Researcher: The target is the DNA mismatch repair protein MutT from Chloroflexota, possibly just one domain of it. The site lies mainly on strands and loops toward its C-terminal end, and the binder is a nanobody, numbered sequentially rather than by an antibody scheme.

Target sequence: MSEKKYTKRHFTATGFLVNDVCVLLHWHEKVKAWLPLGGHIEENEDPVTAVLREIREESGIVANVFDSGSNFEFDNPLQITPPFTILIEDINDPIEGYHQHIDMIYICILDKSHNEKSEILPTGCLWVDIDSLRKKKPFLTPDGQLISPPDDVAIIASHAIKVVNGY

Starting nanobody: QVQLQESGGGLVQPGGSLRLSCAASGSITDSDQVGWYRQAPGKQREPVAISSNKEGTVYAEPVKGRFTISRDNAQNKVYLQMNSLKPEDTAVYYCWLQSFLSPRESWGQGTQVTVSS

Modelled complex:
């Protein structure tokens, strides 16, 4: 009798942080790609908290999720912003092997009430404008190569910029 | 909005050196990324060197070991020391700045560097 095997899956949250006509990307050393900010959703963490924590940890920026949808007004249960979309991503990790991420995708914007003048954008972290995404402009990686963002990243990032700006 | 102005370009023989300067009209802070791009005839503008004051400096592979970016935040200046110049380095060189919270890029007018025998 054969048994079905289940692919190991982790929950992650990813934020497309939009400012003006740009999105923030970072160079992911293991994946070797320009990616939006994000990471694993930790124990007892909701996906909104996770995405905002990851943006802060990886960029130093305090952000909010962009909410363009209708909200219910409950005393209980508490509503959080749903992800813009959910993707299942294949991951090949040298140590953990093959697995998948159930990735909760958020569009994010700067928190205007916070002032981060002393913060420094980490090396490998950069603002990418919508025109550069459309033209597949390559960007200088920390190891000196010119690499363009992946097509799926560019598509979603371009959409996020348009949504925030009301296109 | 920071205004940028390059200087120091010119004609130089292969193997020679040039130092480019970029003057900014406003403050350059530790949180600003600064850099140099270049555009050869018929090619797209490409990054050459990018510096974050605390996070280090990144160079494009063709210029590693030959070019050095530096910054003087007190004088609002950015420099590019170019050594061992090659004909392939011929381009218009642009100063570039992008701040931590203001993602719009600032560009200089460009300065011509020509490496020729």
């Amino acid at each position: 009798m054969s048994e079905k095997k289940y692919t190991k899956r982790h929950f992650t949250a990813t934020g497309f942080l939009v400012n003006d006509v740009c999105v923030l990307l970072h160079w992911h050393e293991k994946v070797k790609a320009w990616l939006p900010l994000g990471g694993h959703i930790e124990e007892n963490e909701d996906p909104v908290t996770a995405v905002l924590r990851e943006i802060r940890e990886e960029s130093g920026i305090v952000a909010n999720v962009f909410d363009s949808g209708s909200n219910f007004e409950f005393d209980n249960p508490l509503q959080i912003t749903p992800p813009f979309t959910i993707l299942i991503e294949d991951i090949n990790d040298p140590i953990e092997g093959y697995h998948q991420h159930i990735d909760m995708i958020y569009i994010c914007i700067l928190d205007k009430s916070h002032n981060e003048k002393s913060e420094i954008l980490p090396t490998g972290c950069l603002w990418v404008d919508i025109d550069s995404l459309r033209k597949k402009k390559p960007f200088l990686t920390p190891d000196g190569q010119l690499i363009s963002p992946p097509d799926d990243v560019a598509i979603i990032a371009s959409h996020a910029i348009k949504v925030v700006n009301g296109y | 909005q920071v205004q940028l102005q390059e200087s120091g370009g010119g004609l130089v023989q292969p193997g020679g050196s040039l130092r480019l300067s970029c003057a900014a009209s406003g403050s350059i802070t530790d949180s600003d990324q600064v850099g140099w791009y270049r555009q050869a005839p018929g090619k797209q503008r490409e990054p050459v060197a990018i510096s974050s004051n605390k996070e280090g400096t990144v160079y494009a592979e063709p210029v590693k070991g030959r070019f050095t970016i530096s910054r003087d935040n007190a004088q609002n200046k950015v420099y590019l020391q170019m050594n061992s110049l090659k004909p392939e380095d011929t381009a218009v060189y642009y100063c570039w700045l992008q701040s931590f919270l203001s993602p719009r890029e600032s560009w200089g007018q460009g300065t011509q560097v020509t490496v020729s025998s």

Modeller: Every structure and outcome we discuss is computed, and none is measured. Each round is built on the best design so far and compared with it.

Researcher: We begin with p.Gln98Asp in the nanobody's CDR3, where the glutamine rests against the target's Trp127.

Modeller: Predicted affinity decreases sharply, and the mutation is dropped. The nanobody has no reliable placement. A short, charged side chain is probably a poor partner for the tryptophan ring.

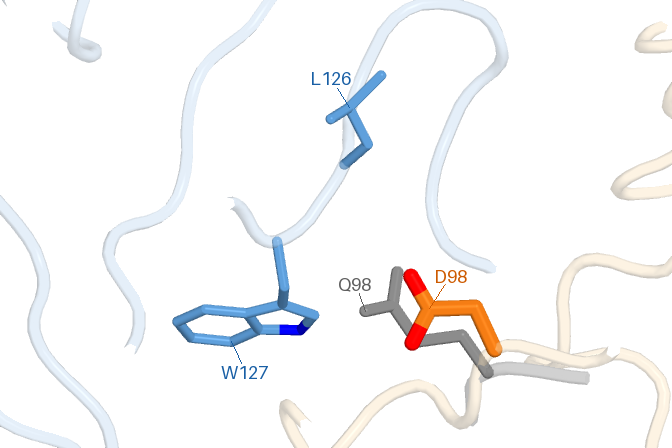
The site of p.Gln98Asp near Leu126 and Trp127, with the old side chain gray, the new one orange and target residues blue. Each close-up shows one of several predicted models, with close polar atoms joined by dashes; a bond that most other predictions lack is treated as absent in the text.

Researcher: What about p.Lys54Ile with p.Pro103Ile? Lys54 in CDR2 has no lasting contact, while Pro103 in CDR3 lies against the target's Asn19, Cys22 and Trp127.

Modeller: The pair is strongly disfavored by the calculation, and the binding position is uncertain. Losing proline's rigidity might unsettle CDR3, but the two effects cannot be separated.

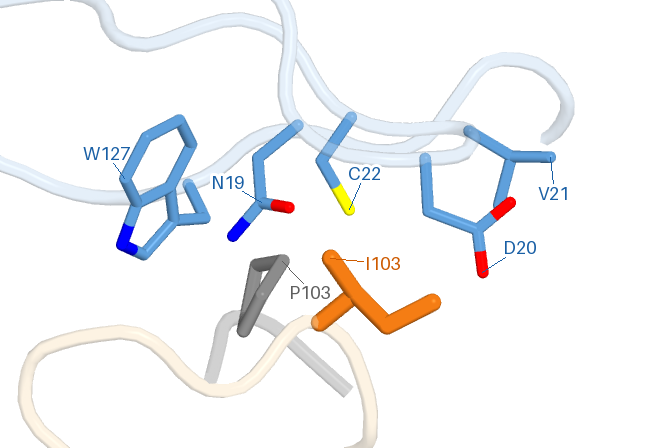
The site of p.Pro103Ile, with target residues Asn19 to Cys22 and Trp127.

Researcher: And p.Tyr59Ala? This CDR2 tyrosine only grazes the target's Leu140 and Gly144.

Modeller: It is predicted to boost binding, and it carries forward. Alanine grazes the same residues, so the contacts don't explain the gain. Perhaps less bulk lets the neighbors settle better.

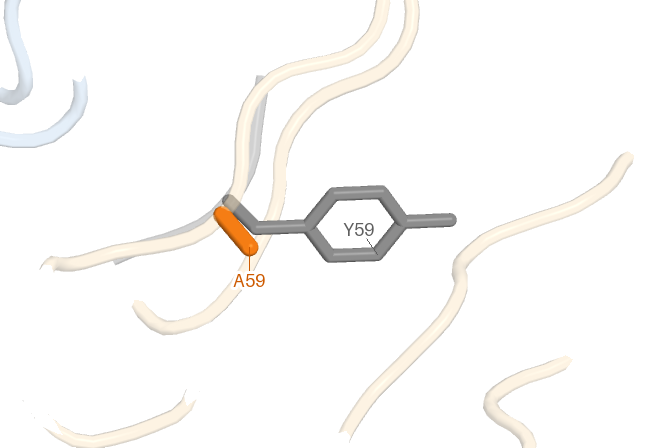
The site of p.Tyr59Ala, with no target residue close enough to draw.

Researcher: Next come p.Gln33Thr, p.Ser52Arg and the reversion p.Ala59Tyr. Gln33 in CDR1 hydrogen-bonds to the target's Cys125 backbone, Ser52 in CDR2 bonds to its Thr123, and Ala59 is at the edge of the interface.

Modeller: This design is predicted to bind far more weakly. Arg52 takes over the bond to Cys125, Thr33 holds no steady contact, and Tyr59 remains peripheral. The nanobody's Asn53 also leaves the target's Ile120. Disturbing this polar network may add to the cost of restoring tyrosine.

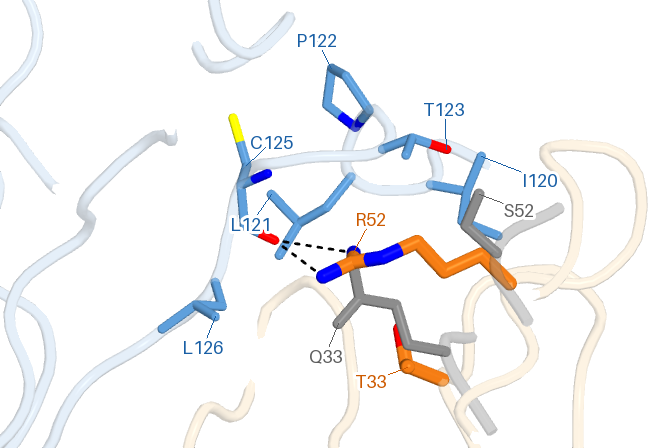
The sites of p.Ser52Arg and p.Gln33Thr, with target residues Ile120 to Thr123, Cys125 and Leu126.

Researcher: How about p.Ser31Asn, p.Asn53Gly and p.Pro103His? Ser31 in CDR1 brushes the target's Glu119, Asn53 leans on its Ile120, and Pro103 meets its Asn19, Cys22 and Trp127.

Modeller: Together they are predicted to be very harmful, and no dependable complex emerges. Adding glycine and removing proline could loosen both CDR2 and CDR3, though no single mutation can be blamed.

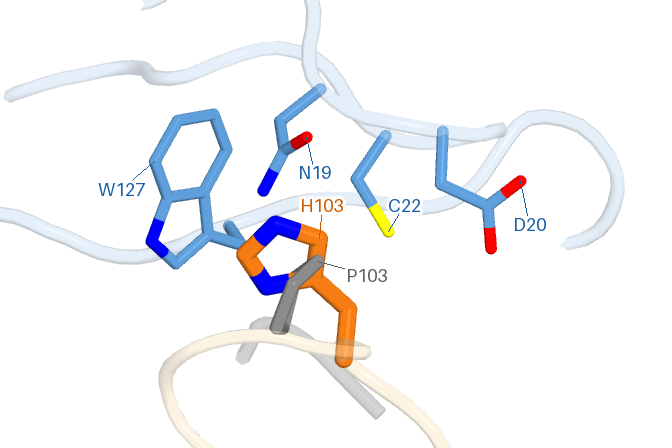
The site of p.Pro103His, with the target's Asn19, Asp20, Cys22 and Trp127.

Researcher: Arg104 in CDR3 forms a salt bridge with the target's Asp20. What does p.Arg104Asn do?

Modeller: It is predicted to diminish binding, so arginine stays. Asparagine finds no regular partner, probably because it lacks both the reach and the positive charge to pair with Asp20.

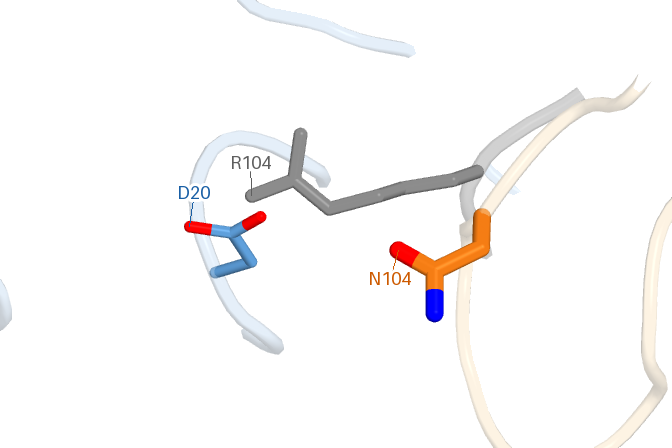
The site of p.Arg104Asn, with the target's Asp20.

Researcher: Then p.Asp30Thr in CDR1, where the aspartate just skims the target's Ile120?

Modeller: Predicted affinity decreases. Threonine skims Ile120 too, and the nanobody's Glu55 gains contact with the target's Pro122, so the contacts offer no clear reason for the loss.

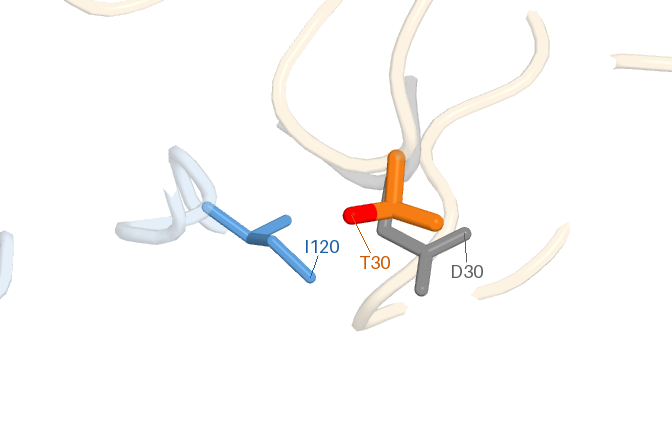
The site of p.Asp30Thr, with the target's Ile120.

Researcher: What happens with p.Gln98Leu, replacing the glutamine that rests on the target's Trp127?

Modeller: The calculation disfavors it heavily. Leucine still touches Trp127, but its surroundings rearrange. The nanobody's Phe100 leaves the target's Leu121 and switches its backbone hydrogen bond from Trp127 to Asn19, while the nanobody's Ser52 loses its bond to Thr123. Since aspartate also fares badly, glutamine's long, neutral, polar side chain may help organize this region.

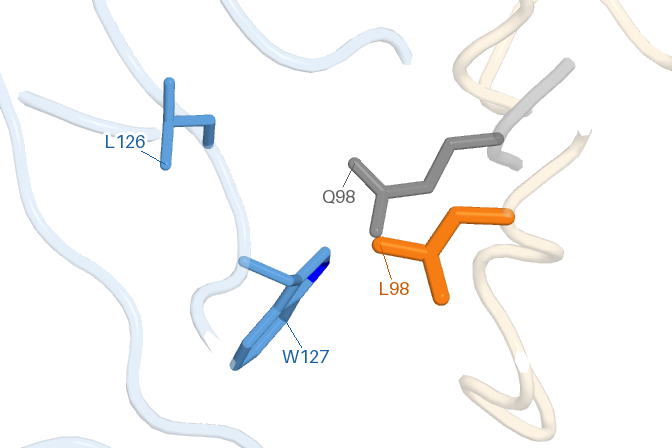
The site of p.Gln98Leu, with the target's Leu126 and Trp127.

Researcher: Consider p.Phe100Ser in CDR3. The ring lies against the target's Ile61, Glu119 and Leu121, and the backbone hydrogen-bonds to its Trp127.

Modeller: The mutant is predicted to bind more weakly. Serine keeps the Leu121 contact and the Trp127 bond, and adds a bond to the Glu119 backbone, while the nanobody's Leu101 takes up Ile61. In this arrangement, the new polar contact apparently cannot repay the lost nonpolar surface.

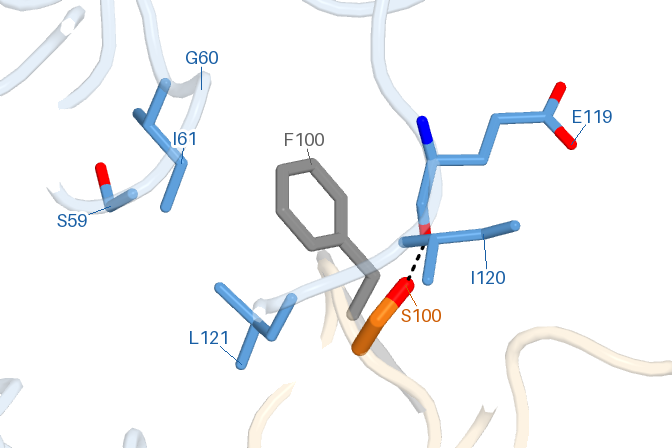
The site of p.Phe100Ser, with target residues Ser59 to Ile61 and Glu119 to Leu121.

Researcher: Now p.Ser52Gln with p.Ser102Asn. Ser52 hydrogen-bonds to the target's Thr123, and Ser102 in CDR3 has no consistent partner.

Modeller: Predicted affinity increases, and both join Ala59 in the best design so far. Gln52 lies lightly along the target's Leu121 to Cys125, while Asn102 has no steady contact. Glutamine's reach may suit that loop, but the contacts do not show which mutation helps.

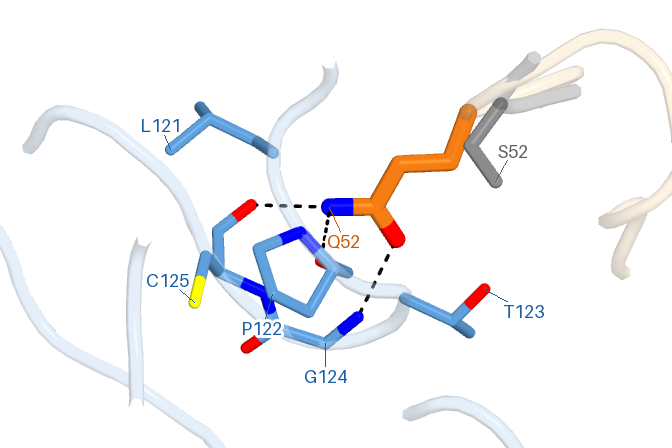
The site of p.Ser52Gln, with target residues Leu121 to Cys125.

Researcher: What of p.Asp30Thr, p.Ser31Asn and p.Asn53Ser together? All of the old residues touch the target's Ile120, Asp30 only faintly. Ser31 now also hydrogen-bonds to the target's Lys117 backbone, and Asn53 to its Thr123.

Modeller: The combination is predicted to be harmful. Thr30 stays marginal. Asn31 bonds to the Lys117 and Glu119 backbones but leaves Ile120, whereas Ser53 keeps Ile120 and loses Thr123. Those losses may matter, although p.Asp30Thr is already disfavored alone.

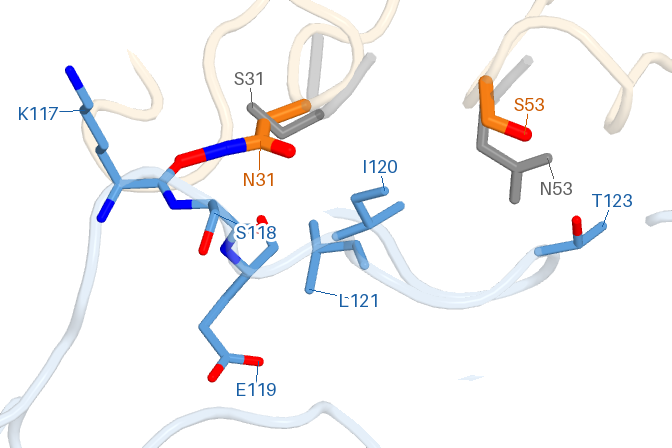
The sites of p.Ser31Asn and p.Asn53Ser, with target residues Lys117 to Leu121 and Thr123.

Researcher: And p.Ser31Ala, p.Leu101Tyr and p.Pro103Tyr? Ser31 contacts the target's Lys117 and Ile120. Leu101 touches its Ile61 and Asn115, with a backbone bond to Asn19, and Pro103 sits against Asn19, Cys22 and Trp127.

Modeller: Predicted affinity decreases steeply. Ala31 keeps only Ile120, Tyr101 moves to Lys117, and Tyr103 bonds to Asn19 and touches Cys22 and Leu110. The nanobody's Gln98 loses Trp127, and its Phe100 loses Ile61 and Ile120. The bulky rings may displace CDR3, which a new salt bridge from its Glu105 to the target's Lys137 does not offset.

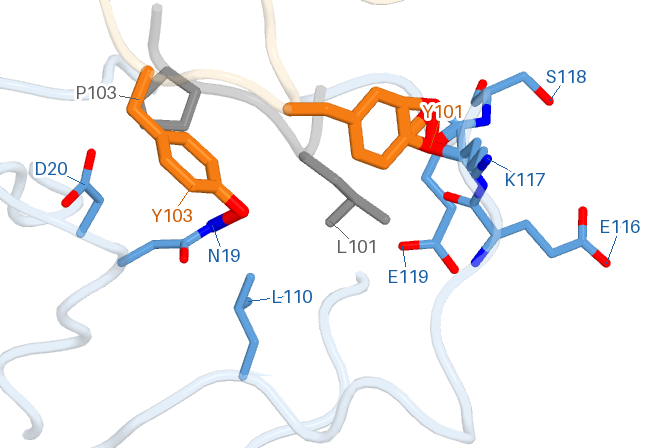
The sites of p.Pro103Tyr and p.Leu101Tyr, with the target's Asn19, Asp20, Leu110 and Glu116 to Glu119.

Researcher: Take p.Ser31Ile, p.Phe100Val and p.Pro103Leu. Ser31 and Pro103 start with those same contacts, and Phe100 covers the target's Ile61 and Glu119 to Leu121 while bonding to Trp127.

Modeller: This design is predicted to bind more tightly, and all three mutations are kept. Ile31 brushes the target's Ser118 to Ile120, Val100 grazes Trp127, and Leu103 rests on Cys22 and Asp129. The nanobody's Gln98 and Leu101 let go of Trp127 and Asn19, respectively. In CDR2, Gln52 gains the target's Leu126 and Glu55 gains Ile120, while framework Lys64 moves its bond from the target's Asp143 backbone to that of Pro142. The load seems to shift toward CDR2, which could make phenylalanine dispensable, but the credit belongs to the set.

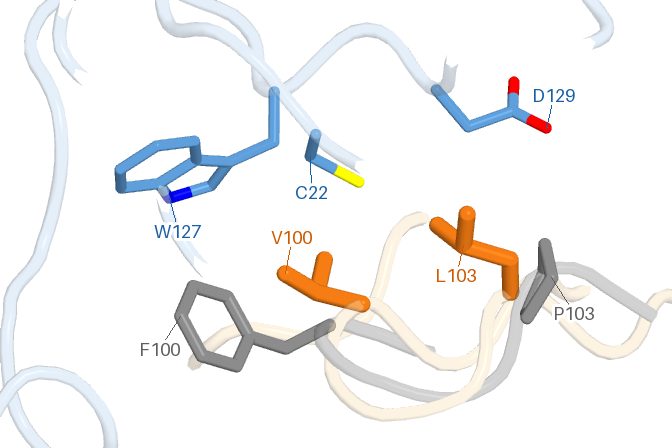
The sites of p.Phe100Val and p.Pro103Leu, with the old binder laid onto the new pose beside the target's Cys22, Trp127 and Asp129.

Researcher: Val58 in CDR2 sits against the target's Leu140 and Pro142. How does p.Val58Thr fare?

Modeller: It is predicted to diminish binding greatly. Threonine keeps both contacts, but the nanobody's Gln52 loses Leu126 and its hydrogen bonds to the target's Pro122 and Gly124 backbones. Threonine has nearly valine's shape, so the likely problem is a hydroxyl on a nonpolar patch.

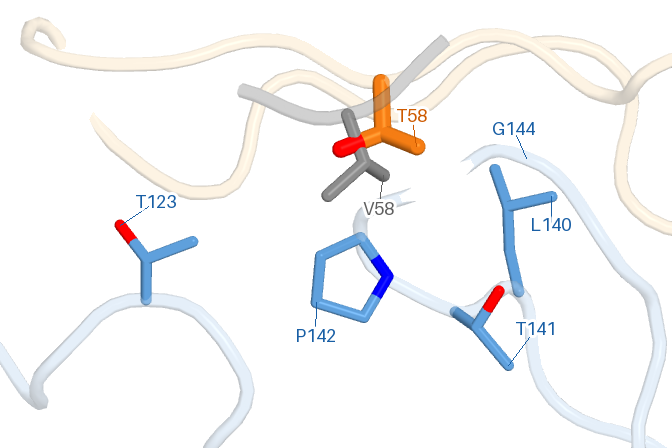
The site of p.Val58Thr, with the target's Thr123, Leu140 to Pro142 and Gly144.

Researcher: What about p.Ala59Lys with p.Leu101Tyr? Ala59 lightly touches the target's Leu140 and Gly144, and Leu101 now has no stable contact.

Modeller: The pair is predicted to be severely harmful. Neither new residue engages the target steadily, the nanobody shifts, and its Lys64 loses the bond to the target's Pro142. Extra bulk at position 59 would fit the tyrosine result, but Tyr101 may contribute too.

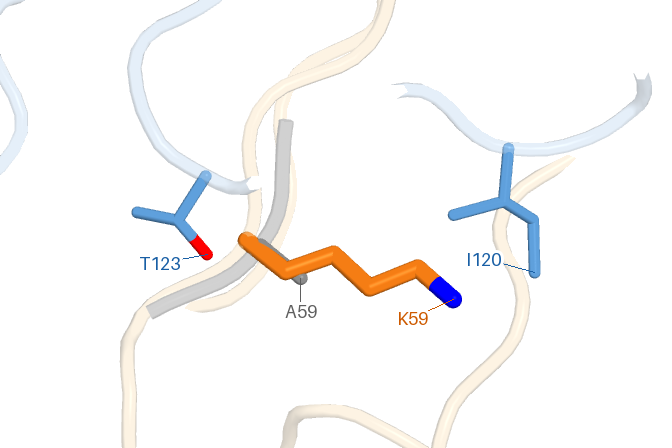
The site of p.Ala59Lys, with the old binder laid onto the new pose beside the target's Ile120 and Thr123.

Researcher: Which design comes out best overall?

Modeller: The one carrying p.Ser31Ile, p.Ser52Gln, p.Tyr59Ala, p.Phe100Val, p.Ser102Asn and p.Pro103Leu. It is predicted to bind far more tightly than the start, with a confidently modelled interface.

Final sequence: QVQLQESGGGLVQPGGSLRLSCAASGSITDIDQVGWYRQAPGKQREPVAISQNKEGTVAAEPVKGRFTISRDNAQNKVYLQMNSLKPEDTAVYYCWLQSVLNLRESWGQGTQVTVSS

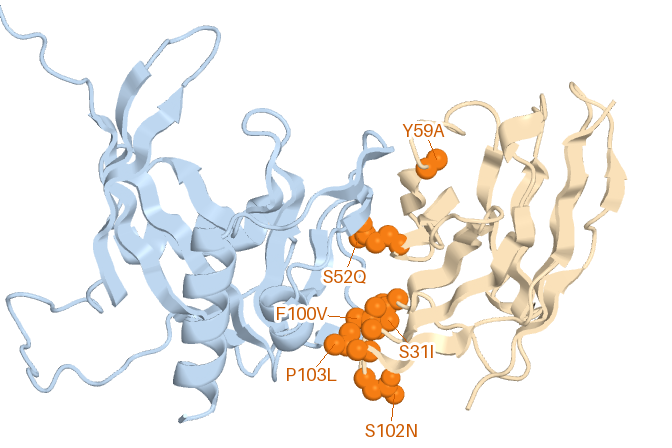
The whole final complex, with the target pale blue, the binder pale orange and side chains that differ from the start as orange spheres.

Researcher: So what does this target want from a binder?

Modeller: The predictions favor an interface led by CDR2. The nanobody's Gln52 supplies a long, neutral polar side chain, bonding to the target's backbone at Pro122, Gly124 and Cys125, while its residues 53 to 55 gather around the target's Ile120. Nonpolar Pro47, Ile50 and Val58 cover the target's Leu146, Leu140 and Pro142. Framework Glu61 and Lys64 add hydrogen bonds to the target's Gly144 and Pro142 backbones, and Leu103 in CDR3 rests on its Cys22 and Asp129.

The calculations also favor a small residue at nanobody position 59, and keeping Asp30, Gln98 and Arg104, though these were tested in earlier designs and are not among the final main contacts. They disfavor a hydroxyl at position 58, serine in place of Phe100 and, less certainly because other mutations came along, bulky rings at 101 and 103.